A nanobody against an HPt domain, edit by edit

The target is an HPt domain-containing protein from Cyanophyceae, and the chain used here may be one domain of a longer protein: MSQDQEWLVRLQFLEEAQEYLSTMESELLGLSSKGVTQEGYNSILRAAHSIKGGSALMGFAELSQVAHRLEDFFKVLRAGSSS
The binder is a nanobody, which starts out with this sequence: QVQLVESGGGSVQAGGSLRLSCAASGNISSLKAMGWFRQAPGKEREGVAALFTGDGTTYYADSVKGRFTVSLDNAKNTVYLQMNSLKPEDTALYYCAAAELVNRLLILDPLVYQYWGQGTQVTVSA

Modelled complex:
């Protein structure tokens, strides 16, 4: 992969990560009024998984570690709110 | 809300071909990725082929490169998987999947996909 292609891939990932974070924020903003649905937890978990995996591949170790902790946290919350 | 309906599965002898179709309906303008996944008995679901709807870039698992082609017909909102030179190890339940938000690096990772079809069986006999 050329230097230009590596840079482009990293920029695309960071843009996508911002979209994932916006999704998580949107789901969480409704928390006090209506809680998070199972679909909402799944959306948050997909976002966290995506940031974790992409960050690890791009060498953003701290971001990957934070996303991993968020993923674990929301897995627990989803399990406690099921059915 | 997106519904995905697969078709085209069946039985074929090794070396044969099949074409899978996945019709998408609902809020399909929001989708950024569509693709095909498969699960053989006793194995985890794995990515086979996918495309990024924005620029049409396609991605393939190494095991299917050169044999399978994924394509999108925007007029019919249908994703196809052309499977040529089929092998017994291609035997699996094949799923269509779609996502509104996708990391290009993980486009073949089933955990990032939001919408799933029911699956269509492909069986390849020796």
């Amino acid at each position: 992969m050329s230097q230009d292609q590596e840079w482009l891939v990293r920029l695309q990932f960071l843009e996508e990560a911002q979209e994932y974070l916006s999704t998580m924020e949107s789901e969480l903003l409704g928390l006090s009024s209506k809680g998070v649905t199972q679909e909402g937890y799944n959306s948050i978990l997909r976002a966290a998984h995506s940031i974790k995996g992409g960050s690890a591949l791009m060498g953003f170790a701290e971001l990957s570690q934070v996303a991993h902790r968020l993923e674990d946290f929301f897995k627990v919350l989803r399990a406690g709110s099921s059915s | 809300q997106v519904q995905l309906v697969e078709s085209g599965g069946g039985s074929v002898q090794a070396g044969g071909s099949l074409r899978l179709s996945c019709a998408a309906s609902g809020n399909i303008s929001s989708l950024k990725a569509m693709g095909w996944f498969r699960q053989a008995p006793g194995k985890e679901r794995e990515g086979v082929a996918a495309l990024f709807t924005g620029d049409g870039t396609t991605y393939y698992a190494d095991s299917v490169k050169g044999r399978f082609t994924v394509s999108l017909d925007n007029a019919k909102n249908t994703v196809y998987l052309q499977m040529n030179s089929l092998k017994p190890e291609d035997t699996a339940l094949y799923y269509c999947a779609a996502a509104e938000l996708v990391n290009r690096l993980l486009i073949l990772d089933p955990l990032v996909y939001q919408y799933w079809g029911q699956g269509t069986q492909v069986t390849v006999s020796a």

HPt domains are histidine-containing phosphotransfer domains, which pass phosphoryl groups along signalling pathways. The nanobody sits against target helices, and the surface it meets has three characters. One part is acidic, with E16 and E19 beside the aromatic Y20. Another is greasy, built from V9, F13, L57 and M58. The third is more polar, with R46, H49 and S50 close to the small G53 and G54. Most of the binder residues discussed below lie in CDR3, the long third loop, and one lies in CDR1.

Every structure and every binding effect described here is computed; nothing has been measured. Residues are numbered sequentially along each chain as shown, not by an antibody scheme. Each mutant is built on the working design, meaning the best one so far, and is compared with it. The edit comes first, then the result, so there is time to guess.

The first mutant carries R104K in CDR3. In the working design, R104 only grazes the target's Q12 and E16. The edit keeps the positive charge but changes the group that carries it. The mutant ranks worse, and the working design stays as it is. The model does not settle on a placement for K104, so the contacts cannot explain the result. Charge alone, it seems, does not make lysine an equal substitute here.

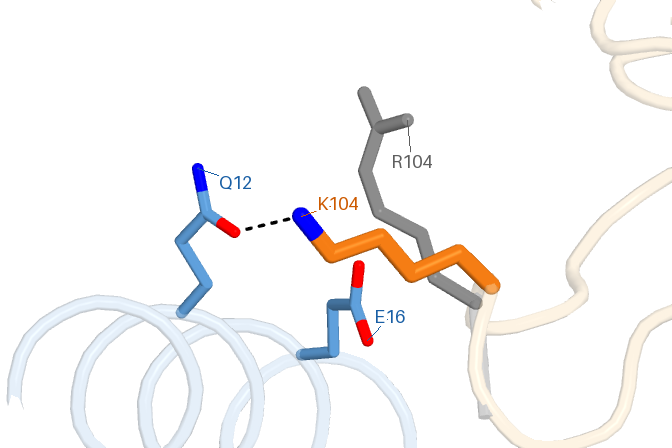
Close-up of R104K, with the old side chain in gray, the new one in orange and the target's Q12 and E16 in blue. Here and below, any dashes link polar atoms that lie close in one sampled model; the discussion ignores those that don't recur across predictions.

The next mutant combines two CDR3 edits, L105M and V112E. L105 rests against the target's L57 and M58, while V112 lies at the margin of R46, H49 and S50. Predicted binding is weaker, and neither edit is kept. Neither new side chain has a placement clear enough to read. Methionine is still nonpolar, and a glutamate near R46 might look promising on charge, but with both changed at once the loss cannot be assigned to either.

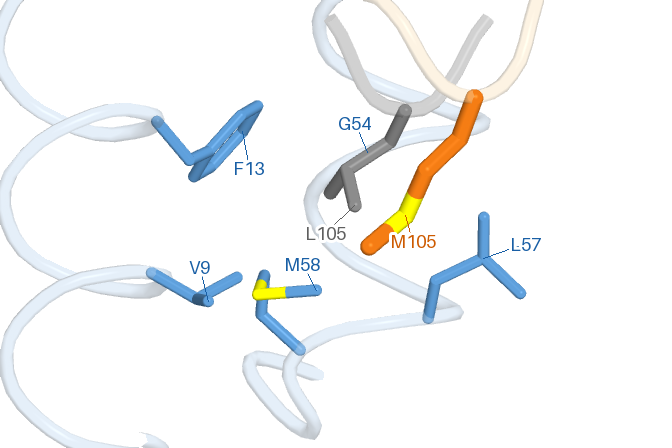
Close-up of L105M, with the target's V9, F13, G54, L57 and M58.

L105K changes the same leucine on its own. It replaces a nonpolar side chain that rests on L57 and M58 with a long, charged one. The predicted effect is negative, and L105 remains. No reliable contacts can be read for K105, but a likely reason is polarity: a charged group is a poor match for a greasy patch of the target.

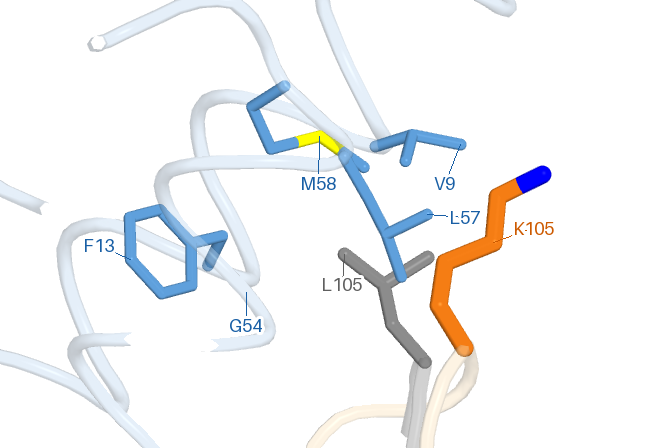
Close-up of L105K, with the target's V9, F13, G54, L57 and M58.

D109N comes next, also in CDR3. D109 hydrogen-bonds to the target's H49 and lies against it. Asparagine is almost the same size and still polar, but it has no negative charge. This mutant ranks worse than the working design, which keeps its aspartate. The position of N109 is left uncertain by the model. Since size hardly changes, the lost charge is the likelier cause, though this is an inference.

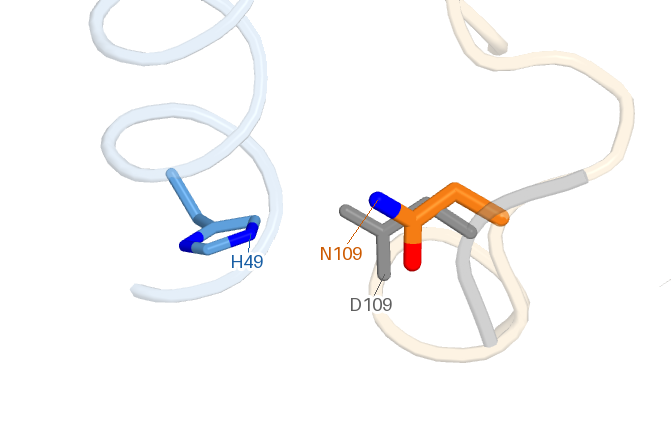
Close-up of D109N, with the target's H49.

R104N returns to the arginine that lightly touches Q12 and E16. Asparagine is shorter and uncharged. Predicted binding drops again, and R104 stays. N104 has no dependable modelled placement. Losing the positive charge beside E16 may contribute, but it cannot be the whole story, because K104 keeps that charge and also ranks worse.

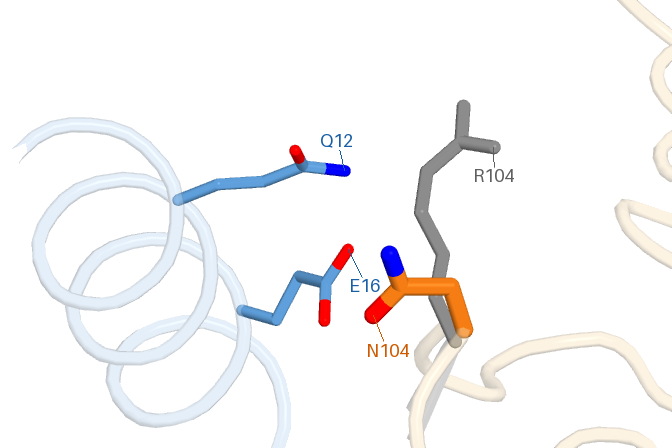
Close-up of R104N, with the target's Q12 and E16.

L101K is an edit near the start of CDR3. L101 lies against the target's E19 and Y20. On charge alone, a lysine might seem well suited to E19. The mutant ranks worse, however, and the leucine is retained. K101 cannot be placed with confidence, so no salt bridge can be claimed. The result suggests that a nonpolar side chain is worth more here than a positive charge.

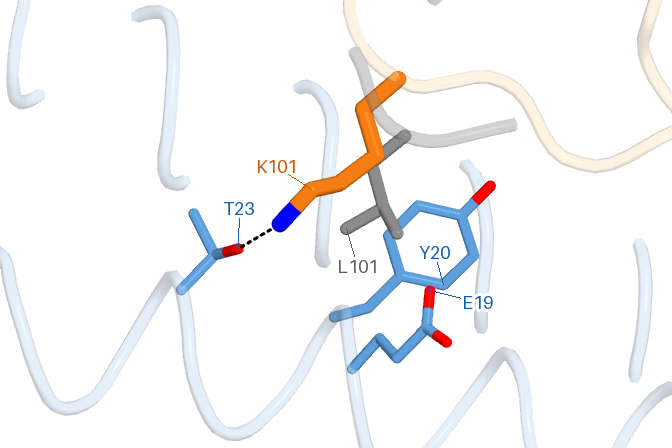
Close-up of L101K, with the target's E19, Y20 and T23.

N103S trims a polar CDR3 residue to a smaller polar one. N103 packs against the target's F13 and Y20, its backbone hydrogen-bonds to Y20, and its side chain hydrogen-bonds to the backbone of S50. This mutant ranks better, so S103 enters the working design. The backbone bond to Y20 survives, as does the packing there, and S103 gains a hydrogen bond to E16. The contacts to F13 and S50 go. Elsewhere, L105 picks up F13 but gives up L57, and K32 in CDR1 loses its salt bridge with E19. With gains and losses on both sides, the contacts do not fully explain the improvement; the smaller side chain may simply fit better.

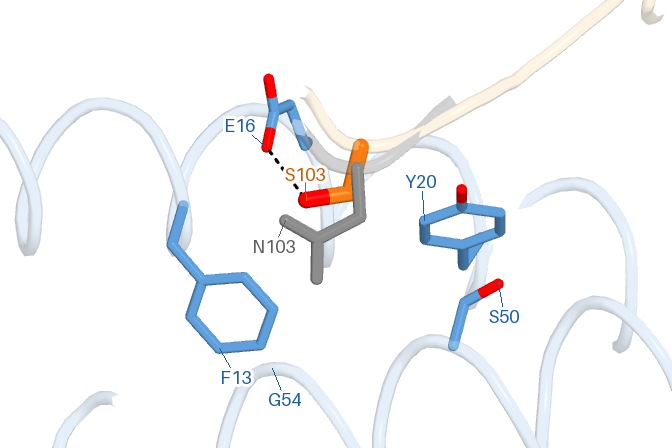
Close-up of N103S, with the target's F13, E16, Y20, S50 and G54.

The following mutant pairs K32R in CDR1 with V112T in CDR3. K32 now has no steady contact with the target, and V112 still only skims R46, H49 and S50. The pair ranks better, and both edits are carried forward. R32 forms a salt bridge with the target's E19, a natural match of opposite charges. T112 is more polar than valine but makes the same slight contacts as before. The salt bridge is the visible change, yet the edits came together, so neither can be given the credit.

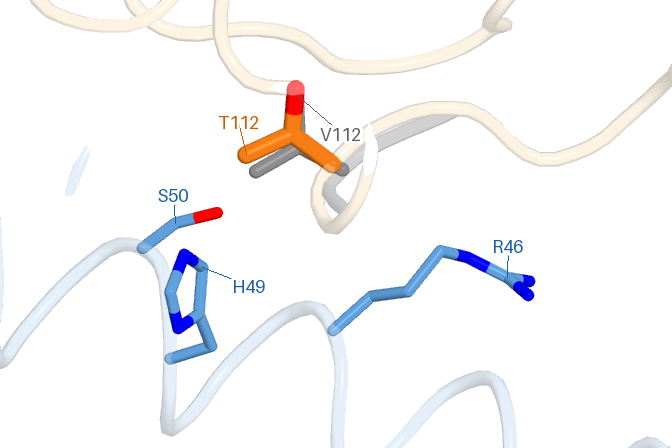
Close-up of V112T, with the target's R46, H49 and S50.

S103K replaces the newly installed serine with a long, positively charged lysine. S103 hydrogen-bonds to the target's E16, and its backbone does the same to Y20. The nearby acids might seem to welcome a lysine, but this mutant ranks far worse, and S103 stays. The model gives no trustworthy position for K103. Size is a reasonable suspect, since the smaller serine ranked better than asparagine and the much longer lysine does badly.

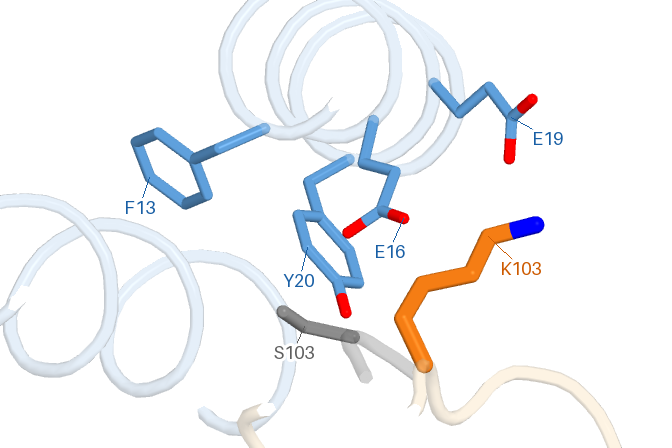
Close-up of S103K, with the target's F13, E16, E19 and Y20.

Another pair follows, R32S in CDR1 and L105I in CDR3. R32 holds the salt bridge with E19, and L105 now packs against F13, G54 and M58. The mutant ranks about level with the working design, which is left unchanged. S32 has no steady contact, so the salt bridge is gone, while I105 keeps its neighbors and adds L57. Isoleucine is as nonpolar as leucine, which suits this patch. The two changes may offset each other, or neither may matter much; the pair cannot tell us which.

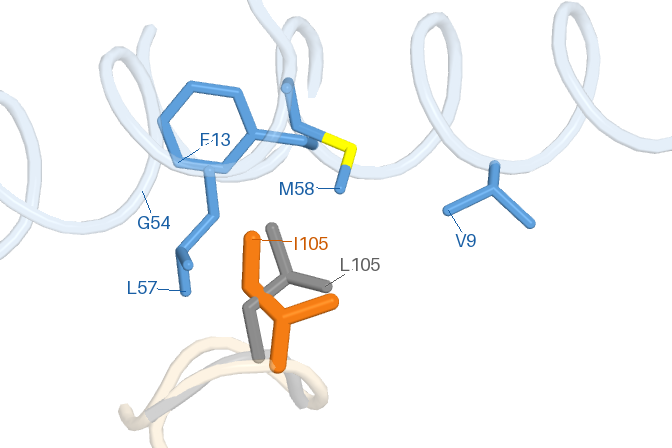
Close-up of L105I, with the target's V9, F13, G54, L57 and M58.

L111M swaps one nonpolar CDR3 side chain for another. L111 packs against the target's H49. The predicted effect is close to nil, and the leucine is kept. M111 packs against H49 as well. The two side chains are similar in size and polarity, which fits the lack of any clear change.

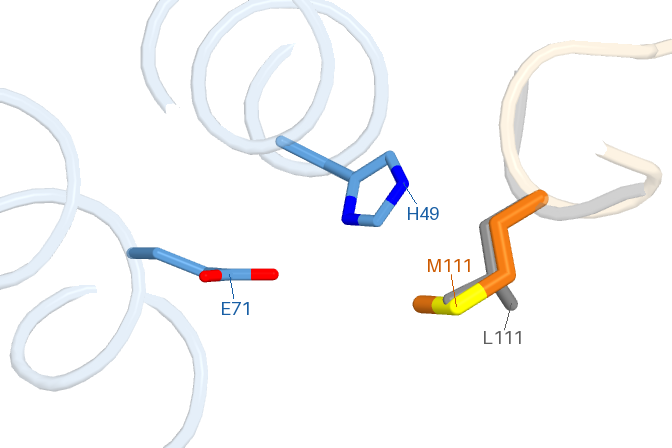
Close-up of L111M, with the target's H49 and E71.

D109Y puts a large aromatic ring where a small, negatively charged side chain hydrogen-bonds to H49 and packs against it. Predicted binding is far weaker, and D109 stays in the working design. The model finds no dependable placement for Y109. Tyrosine is both bulkier and uncharged, and either property could hurt. The asparagine result already hinted that losing the charge is costly at this position.

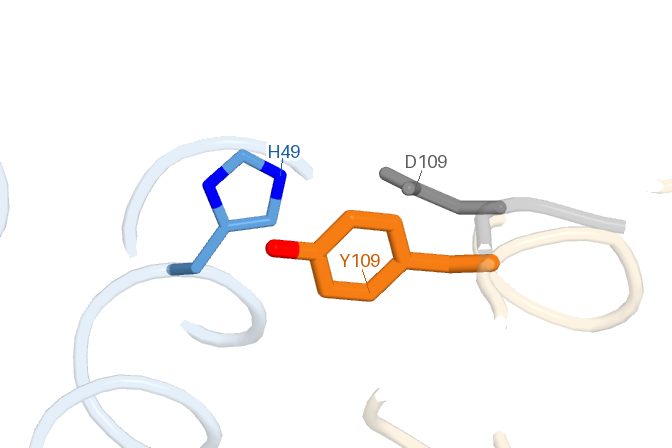
Close-up of D109Y, with the target's H49.

L106V shortens a nonpolar CDR3 side chain that packs against the target's S50 and G53. The mutant ranks worse, so L106 remains. V106 still reaches both residues, and there are even small gains elsewhere, with S103 packing on E16 and T112 on S50. The list of contacts therefore does not account for the loss. One possibility is that valine, being smaller, fills the space less well.

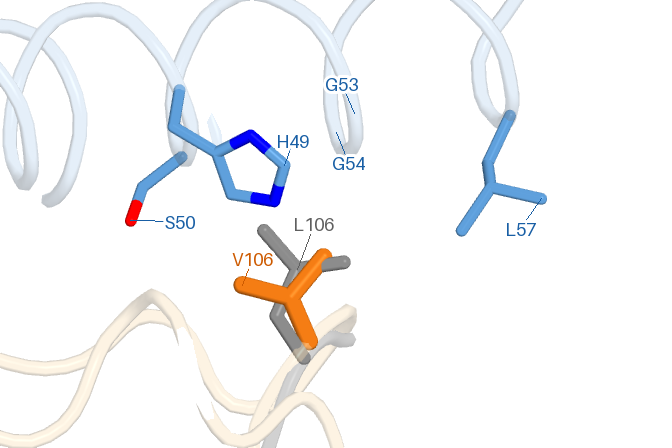
Close-up of L106V, with the target's H49, S50, G53, G54 and L57.

V102P changes the residue just before S103. V102 makes only marginal contact with the target's E16 and Y20. The predicted effect is positive, and P102 joins the working design. Its backbone now hydrogen-bonds to Y20, while S103 loses both its own backbone bond to Y20 and its hydrogen bond to E16. In effect, the Y20 bond passes from one binder residue to its neighbor. That exchange alone does not show why the mutant ranks better.

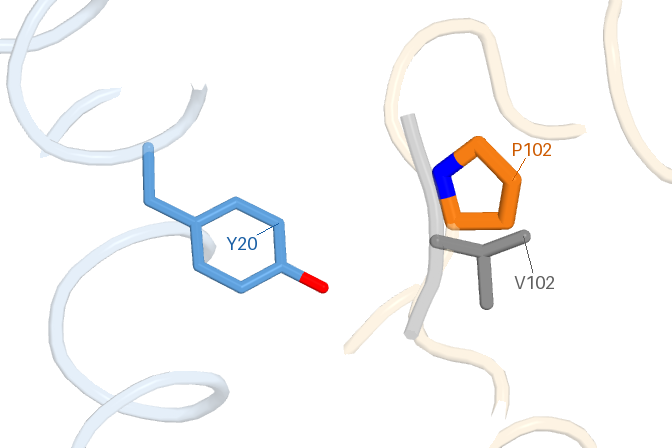
Close-up of V102P, with the target's Y20.

Y113E trades an aromatic side chain for a negatively charged one near the end of CDR3. Y113 has only a slight contact with the target's R46. The mutant ranks about the same, and Y113 is kept. E113 touches R46 just as lightly, with no salt bridge despite the opposite charges. A position with so little contact probably has little influence.

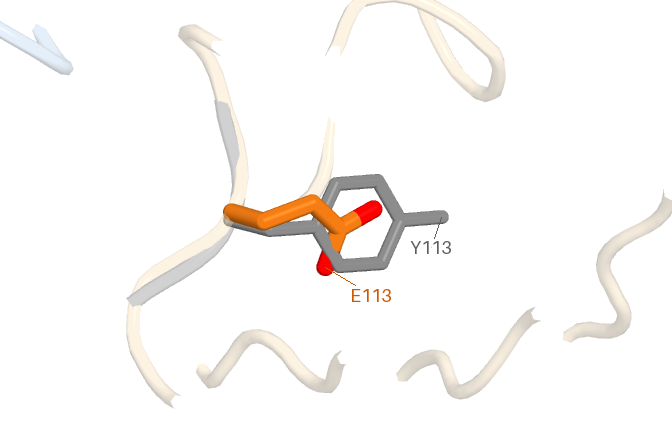
Close-up of Y113E, where no target residue is close enough to be drawn.

R104K is now made in the updated working design, where R104 still sits only at the fringe of Q12 and E16. The mutant ranks worse, and the arginine stays. This time K104 can be placed, and its backbone hydrogen-bonds to the target's E16. An added bond is evidently no guarantee of a better prediction, and the contacts do not reveal what arginine offers that lysine lacks.

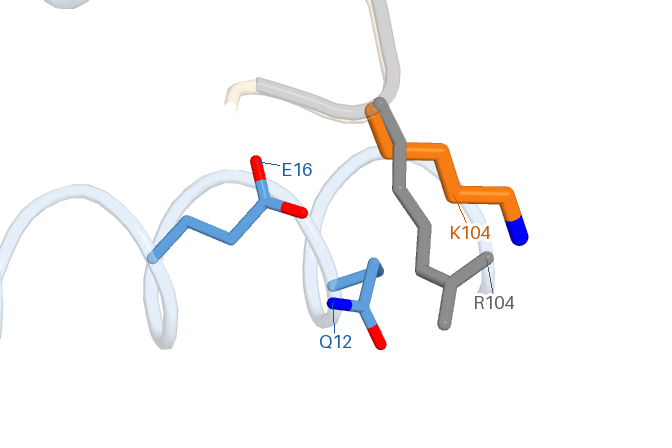
Close-up of R104K in the updated design, with the target's Q12 and E16.

T112L and Q114E are made together. T112 lightly touches R46, H49 and S50, and Q114 packs against R46. The pair ranks far worse, and neither edit is kept. On paper the interface looks richer: L112 packs against all three of its neighbors, E114 forms a salt bridge with R46, and S103 hydrogen-bonds to E16 and Y20. The contacts do not explain the drop, and the pairing hides which edit is responsible.

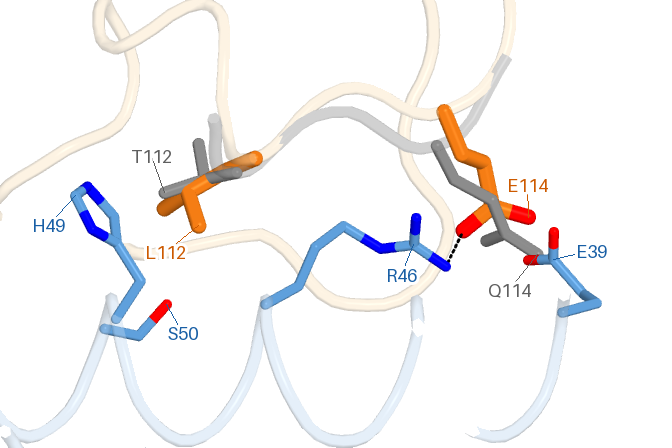
Close-up of T112L and Q114E, with the target's E39, R46, H49 and S50.

The best design is therefore the starting nanobody with K32R, V102P, N103S and V112T, and it ranks far better than the start: QVQLVESGGGSVQAGGSLRLSCAASGNISSLRAMGWFRQAPGKEREGVAALFTGDGTTYYADSVKGRFTVSLDNAKNTVYLQMNSLKPEDTALYYCAAAELPSRLLILDPLTYQYWGQGTQVTVSA

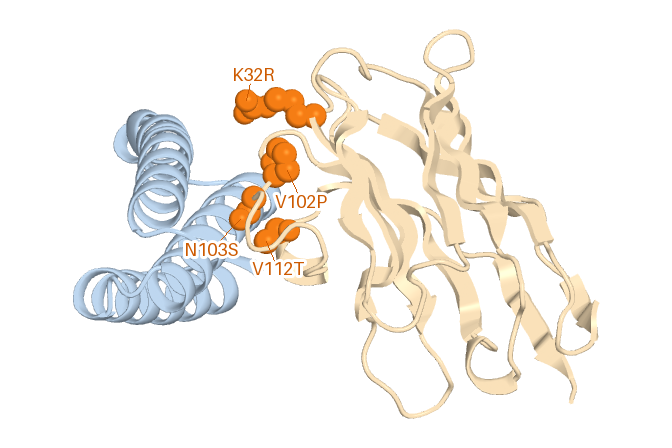
The whole final complex, with the target in pale blue, the binder in pale orange and the side chains that differ from the start shown as orange spheres.

What does this target want from a binder? The predictions favor nonpolar side chains at L101, beside E19 and Y20; at L105, against F13, G54 and M58; and at L106, against S50 and G53. Lysine ranks worse at 101 and 105, and trimming 106 to valine also costs. At 105, isoleucine looks tolerable, although it was tried only alongside R32S. At 111, leucine and methionine serve about equally well against H49.

Position 109 favors a compact, negatively charged side chain facing H49: asparagine ranks worse and tyrosine far worse. Position 103 favors a small polar residue, with serine ahead of asparagine and lysine far behind. Proline is favored at 102, where its backbone bonds to Y20. Arginine is favored at 104 over lysine and asparagine, for reasons the contacts leave open.

Other lessons are less certain. R32 pairs sensibly with E19, but its value was never isolated. Threonine at 112 belongs to the best design, while glutamate and leucine there appeared only in pairs that ranked worse. Q114 packs against R46 and is best left alone until glutamate is tested by itself. The broader caution is to avoid long charged side chains where the loop meets greasy or crowded parts of the target, and not to assume that more contacts mean stronger predicted binding.